Q: How does a nanobody grip a site where greasy side chains lie beside exposed backbone and polar loops? The target is a bacterial ArdC family protein.

Target sequence: NYSFRNTVLIAMQNPDASLVAGFYAWKNNFERNVMKGQKGIKIIAPSPYKIKQERQKIDPHTQKPVIGKDGKPVTEEKEVSIPAYKVVSVFDVSQTEG

Starting nanobody: EVQLVESGGGLVQPGGSLRLSCAASGVTFSIYTVGWFRQAPGKGREFVATHLTAFGTSRTNYADSVKGRFTISRDNAGNSVYLQMNSLRAEDTAVYYCLFGGFFIDYYSPSNLYWGQGTQVTVSS

The two are predicted to dock like this:
Amino acid sequence: NYSFRNTVLIAMQNPDASLVAGFYAWKNNFERNVMKGQKGIKIIAPSPYKIKQERQKIDPHTQKPVIGKDGKPVTEEKEVSIPAYKVVSVFDVSQTEG
Amino acid sequence: EVQLVESGGGLVQPGGSLRLSCAASGVTFSIYTVGWFRQAPGKGREFVATHLTAFGTSRTNYADSVKGRFTISRDNAGNSVYLQMNSLRAEDTAVYYCLFGGFFIDYYSPSNLYWGQGTQVTVSS
Repeated sequence: NYSFRNTVLIAMQNPDASLVAGFYAWKNNFERNVMKGQKGIKIIAPSPYKIKQERQKIDPHTQKPVIGKDGKPVTEEKEVSIPAYKVVSVFDVSQTEG
Repeated sequence: EVQLVESGGGLVQPGGSLRLSCAASGVTFSIYTVGWFRQAPGKGREFVATHLTAFGTSRTNYADSVKGRFTISRDNAGNSVYLQMNSLRAEDTAVYYCLFGGFFIDYYSPSNLYWGQGTQVTVSS
């Protein structure tokens, strides 16, 4: 899965890495800051996002589109989560200070 | 349930040695980092040492303040981690916490990060 893939990516970019976390994880989980000027290790992280889609409103009894006063199908907004990924920077413990 | 049990702390004179141990149970992930952090009164947790065995090699990192004096190690099964502390100084006085975690720690879901309860090391004349 993405956890194993990221483990390989980290190892290829920093073969001496032993404990790796994102910028905010170092601060929040370990009370450490990434030193200025440190080059981030690039990994791929999930970044799903939500969009609103208009869909025809379906009458649950008839299974047909709901028709409005103007004779046209009524629509409704539905929020849908879209799978996506982004490149993020992470850092080894050696790149941090406390 | 993951449990970490630390031992080996105590009172020691400057220049002395201590060996800390940490035994883990309930750990199920296939690749993990072990380590030690410490916390002196009124300060945040300070990194001491980490060890990871992956890809046929072992990797260690040490804080500059302990290099040459402290050695981290783990047993073959990976369920115990040790910290050999030599040439101890007053500034090494702290509660020492062992850490077991995945190689990569996710900020939003740190479910693969575990801390021990701590063992006190006091270096005093």

A: It has to bury the nonpolar patches while giving the polar groups hydrogen-bond partners. Every structure and outcome here is computed, and none is measured. Numbering runs sequentially along each chain, without an antibody scheme.

Q: After L52T+I105E in the binder, does binding go down?

A: Yes, it is predicted to, and no reliable pose emerges. Leu52 in CDR2 rests on target Ser18. Ile105 in CDR3 packs against target Leu19 and Phe30 and pairs its backbone with Val20. A charge may suit that greasy spot poorly, though the substitutions aren't separated.

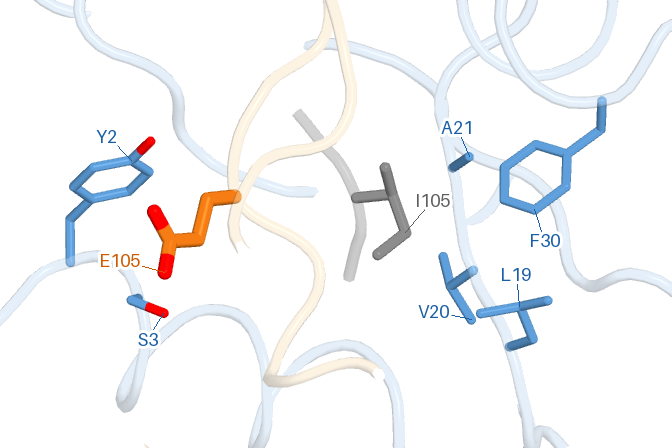
I105E, overlaid on the earlier pose near target Leu19, Val20 and Phe30, with the old side chain gray, the new orange and the target blue. The close-ups each come from a single predicted structure, whose polar contacts are dashed; some don't hold up in repeat predictions, and the text doesn't count them.

Q: Is binding lower or higher after T50M+F104L?

A: Lower, by prediction. In CDR2, Met50 touches target Ser18 and Leu19 but lacks threonine's hydrogen bond to Ser18. In CDR3, Leu104 keeps target Val20, Ile43 and Val90 but loses Ala21. Either loss could matter.

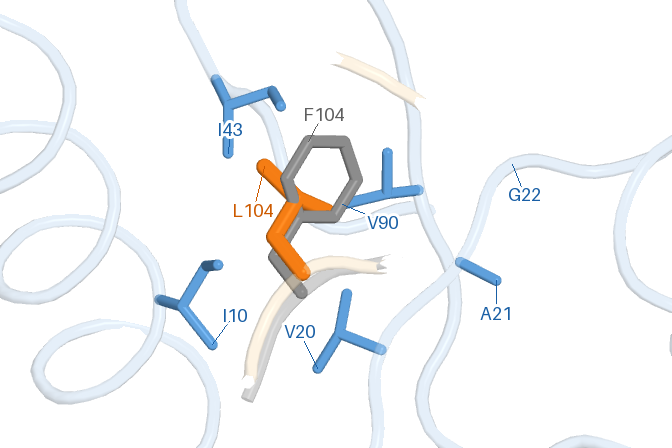
F104L beside target Val20, Ala21, Ile43 and Val90.

Q: What does L52P+P110Q do to target engagement?

A: It probably weakens it greatly, leaving no dependable pose. Pro110 in CDR3 only grazes target Asn29, so there is little contact to lose. Proline at 52 might distort the backbone beside target Ser18, but neither substitution is isolated.

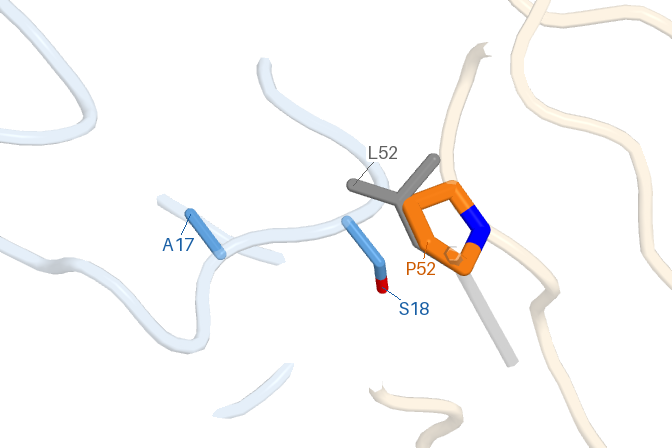
L52P near target Ala17 and Ser18.

Q: Does binding drop with L52A alone?

A: No, predicted binding rises, making this the incumbent. Alanine still touches target Ser18. Binder Arg59 now packs there too, and binder Phe37 reaches target Leu19, although binder Phe103 loses its packing on Val20. The smaller side chain may let its neighbors settle closer.

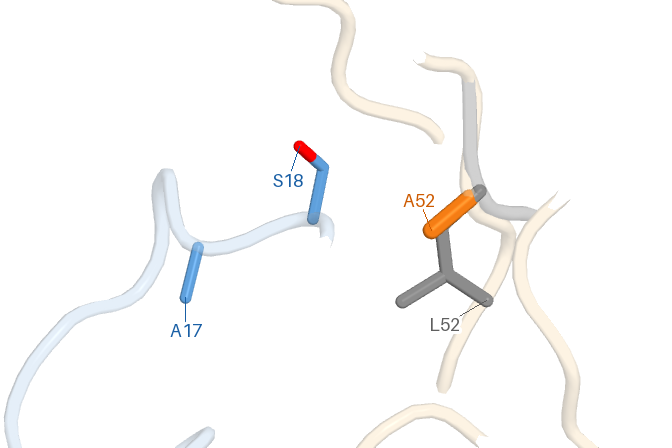
L52A near target Ala17 and Ser18.

Q: Is binding lower or higher after R59I+I105N?

A: Far lower in the prediction, with no trustworthy pose. Arg59 in CDR2 hydrogen-bonds to the backbone of target Pro15 and Ala17, which isoleucine's side chain cannot do. Asn105 puts a polar group where isoleucine meets target Leu19 and Phe30. Both plausibly hurt.

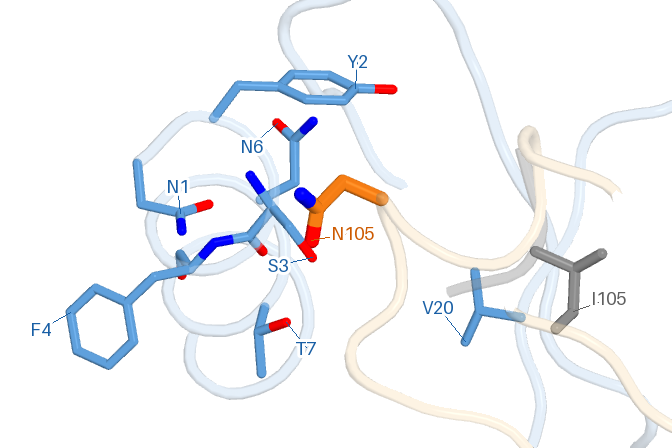
I105N, overlaid on the earlier pose near target Phe4, Asn6, Thr7 and Val20.

Q: What should T33A+L99V do to engagement?

A: Probably weaken it. Thr33 in CDR1 hydrogen-bonds to the backbone of target Ser18 and packs on Leu19, whereas alanine only brushes them. In CDR3, the shorter Val99 loses leucine's contact with target Phe30.

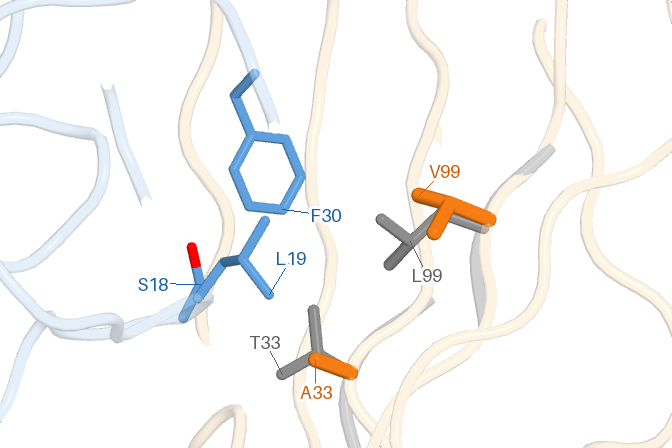
T33A+L99V with target Ser18, Leu19 and Phe30.

Q: After T33L+F55I, does binding fall?

A: Yes, sharply in the model, and the pose becomes uncertain. Leu33 has no hydroxyl to offer target Ser18. Phe55 in CDR2 covers target Phe4, Thr7, Val8 and Ala11, a helical face that isoleucine may cover less well.

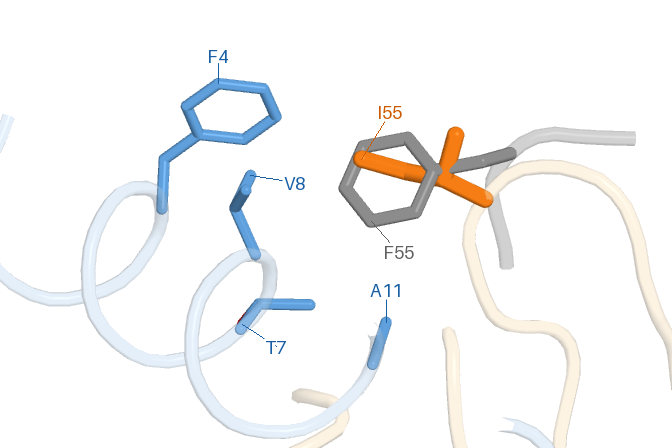
F55I against target Phe4, Thr7, Val8 and Ala11.

Q: Is binding lower or higher with P110G+L113Q?

A: Higher, as computed, and this mutant becomes the incumbent. Neither proline nor glycine at 110 holds a steady contact, and Gln113 in CDR3 gives up leucine's packing on target Phe30. The pose shifts: binder Phe104 trades target Ala21 for Asn6, binder Asp106 hydrogen-bonds to the backbone of target Gly22, and binder Arg45 loses its bond to target Glu31. A more flexible CDR3 might explain the gain, but the local contacts don't.

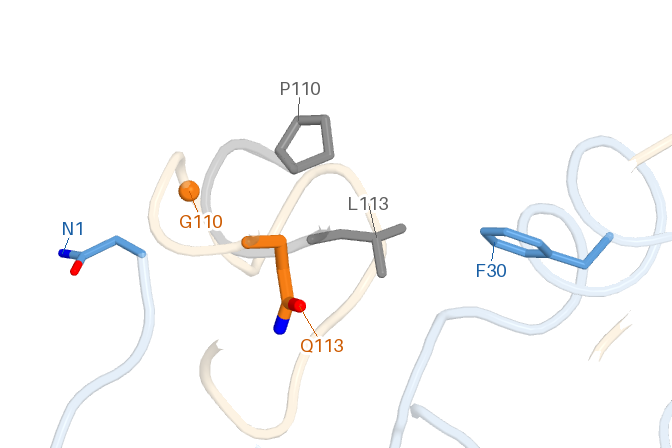
P110G+L113Q with target Asn1 and Phe30.

Q: What follows for engagement from F55G?

A: It is probably weaker. Glycine makes no lasting contact where the ring covers target Phe4, Thr7, Val8 and Ala11. This single substitution suggests that covering the helix matters.

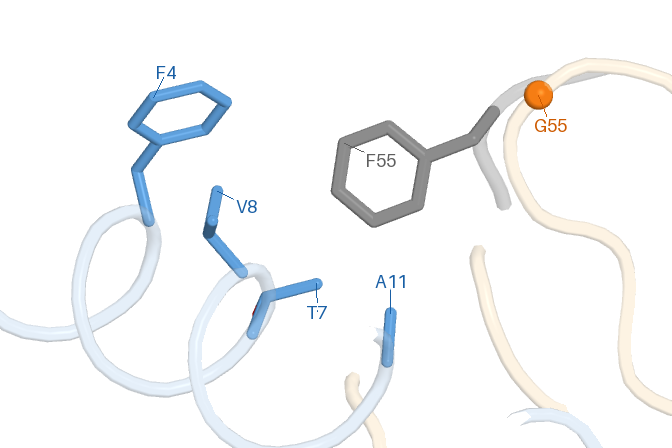
F55G beside target Phe4, Thr7, Val8 and Ala11.

Q: Does T33F lower binding?

A: Yes, a large drop is predicted, without a credible pose. Threonine's hydrogen bond to the backbone of target Ser18 cannot survive, and a ring probably crowds Leu19. Together with the alanine and leucine mutants, this suggests a need for something small and polar.

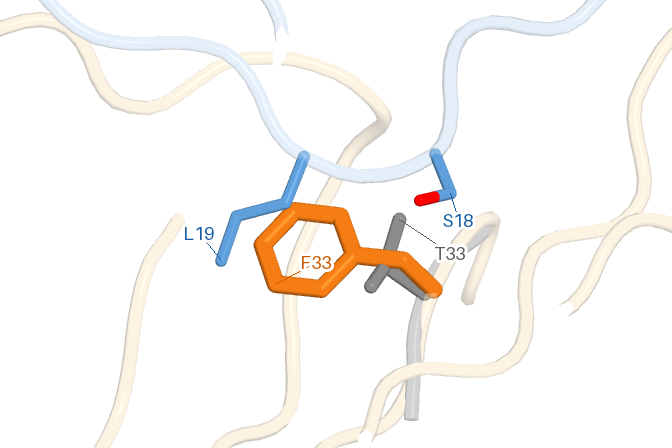
T33F beside target Ser18 and Leu19.

Q: Is binding lower or higher after A54V+F104L?

A: Higher in the model, so this is the new incumbent. Val54 in CDR2 grazes target Thr7 and Ala11, where alanine has no steady contact. Leu104 keeps target Asn6, Ile10, Val20 and Ile43 but loses Val90. Binder Asn61 gains a hydrogen bond to target Asp92, while binder Asp106 loses its bond to Gly22. F104L also appears in an earlier losing mutant, so its partner or the shifted pose may matter.

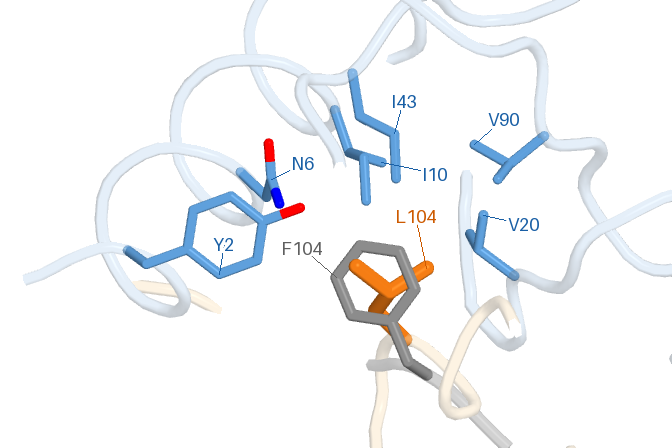
F104L among target Asn6, Ile10, Val20, Ile43 and Val90.

Q: What is the consequence of S111N for engagement?

A: Probably little or none, and the incumbent stays. Asn111 in CDR3 hydrogen-bonds to target Asn29, where serine has no steady contact, but binder Thr33 loses its packing on target Ser18. The new bond may merely replace one to water.

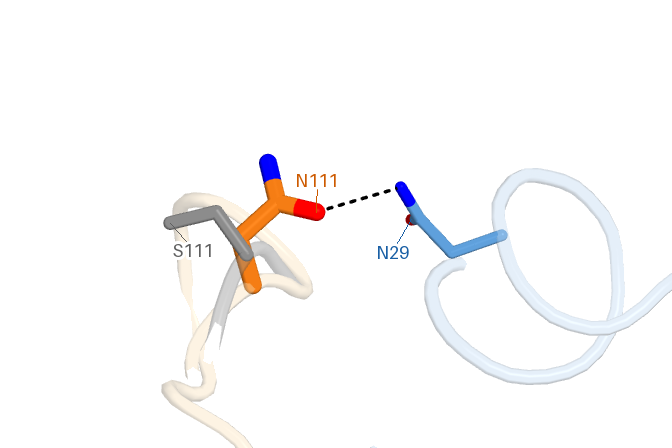
S111N beside target Asn29.

Q: After F55E+L104F, does binding decline?

A: Yes, it is expected to. Glu55 scarcely reaches target Phe4 and loses Thr7 and Val8, while Phe104 regains target Val90. The loss on the helix echoes F55G, although the restored ring at 104 could also contribute.

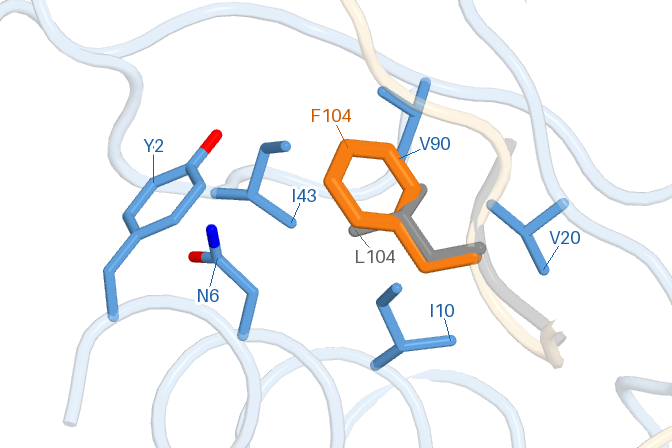
L104F among target Ile10, Val20, Ile43 and Val90.

Q: Is binding lower or higher after Y107L+Y108F?

A: Much lower, by prediction. In the incumbent's CDR3, Tyr107 packs on target Gly22, Val88 and Val90, while Tyr108 packs on Ala45 and Pro46 and hydrogen-bonds to the latter's backbone. The pose shifts: Leu107 moves to target Leu19, Ala21 and Phe30, pairing with Val20's backbone, and Phe108 lies on Ile43, Ala45, Val88 and Val90, without the Pro46 bond. Binder Phe55 leaves the helix, so the loop's new fit seems to come at CDR2's expense.

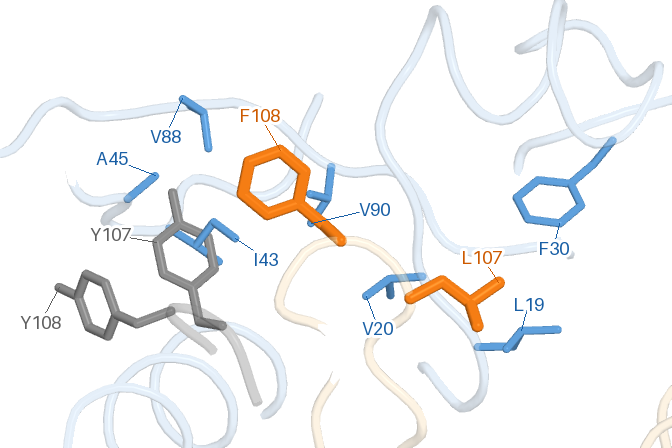
Y107L+Y108F, with the old binder overlaid on the new pose near target Leu19, Val20, Phe30, Ile43 and Val90.

Q: What would R59G+F103G do to engagement?

A: Probably weaken it severely, and no pose is convincing. Gone are the Arg59 side chain that bonds to target Pro15 and Ala17, and the Phe103 ring in CDR3 that packs on target Thr7, Ile10, Ala17, Ser18 and Val20. Their shares of the loss can't be separated.

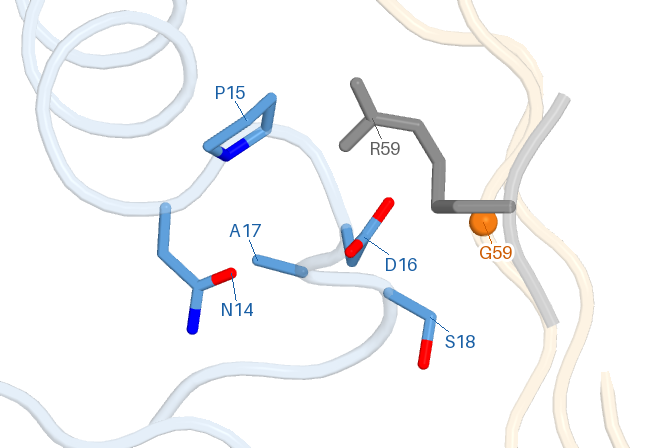
R59G beside target Pro15, Asp16, Ala17 and Ser18.

Q: Does binding go down after G110S?

A: Yes, predicted binding falls. Glycine just brushes target Ala25 and Asn29, and serine makes no steady contact. Binder Tyr107 also loses target Gly22 and Val90. Glycine may permit a loop shape that other residues resist.

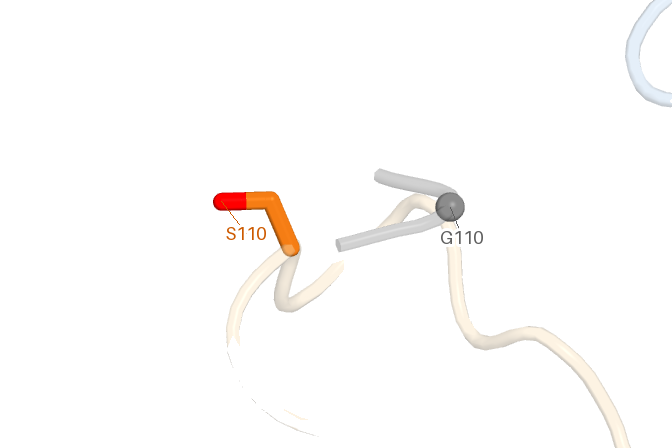
G110S, with the old binder overlaid on the new pose and no target residue close enough to draw.

Q: Which design is best overall?

A: The one carrying L52A+A54V+F104L+P110G+L113Q. It is predicted to bind far better than the start, with a confidently modelled interface.

Final sequence: EVQLVESGGGLVQPGGSLRLSCAASGVTFSIYTVGWFRQAPGKGREFVATHATVFGTSRTNYADSVKGRFTISRDNAGNSVYLQMNSLRAEDTAVYYCLFGGFLIDYYSGSNQYWGQGTQVTVSS

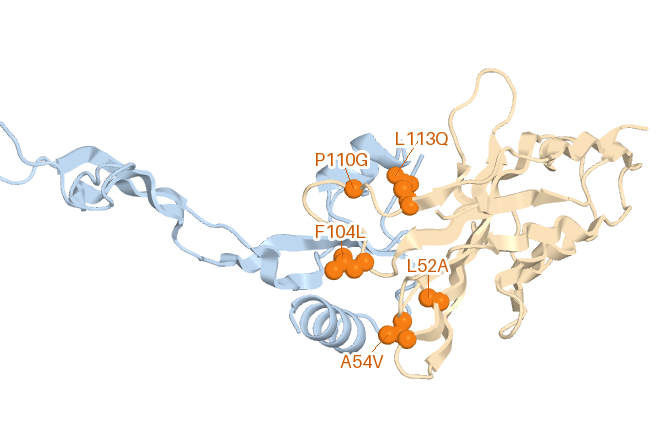
The final complex, with the target pale blue, the binder pale orange and the substituted side chains as orange spheres.

Q: What does this target want from a binder?

A: The predictions favor polar partners along the target's Pro15 to Ser18 loop: binder Thr33, Thr50, Arg59 and Asn61, with a small alanine at 52. They favor an aromatic ring at binder 55 against the helix bearing target Phe4, Thr7 and Val8.

In CDR3, they favor nonpolar side chains at 103 to 105, with Phe103 and Ile105 pairing their backbones with target Val20. Tyr107 covers target Val88 and Val90, Tyr108 bonds to target Pro46, and glycine suits position 110.

They disfavor bulk at binder 33, loss of the ring at 55 and serine at 110. On the weaker evidence of paired substitutions, they also disfavor proline at 52, polar residues at 105, and replacing Arg59, Phe103 or the two tyrosines.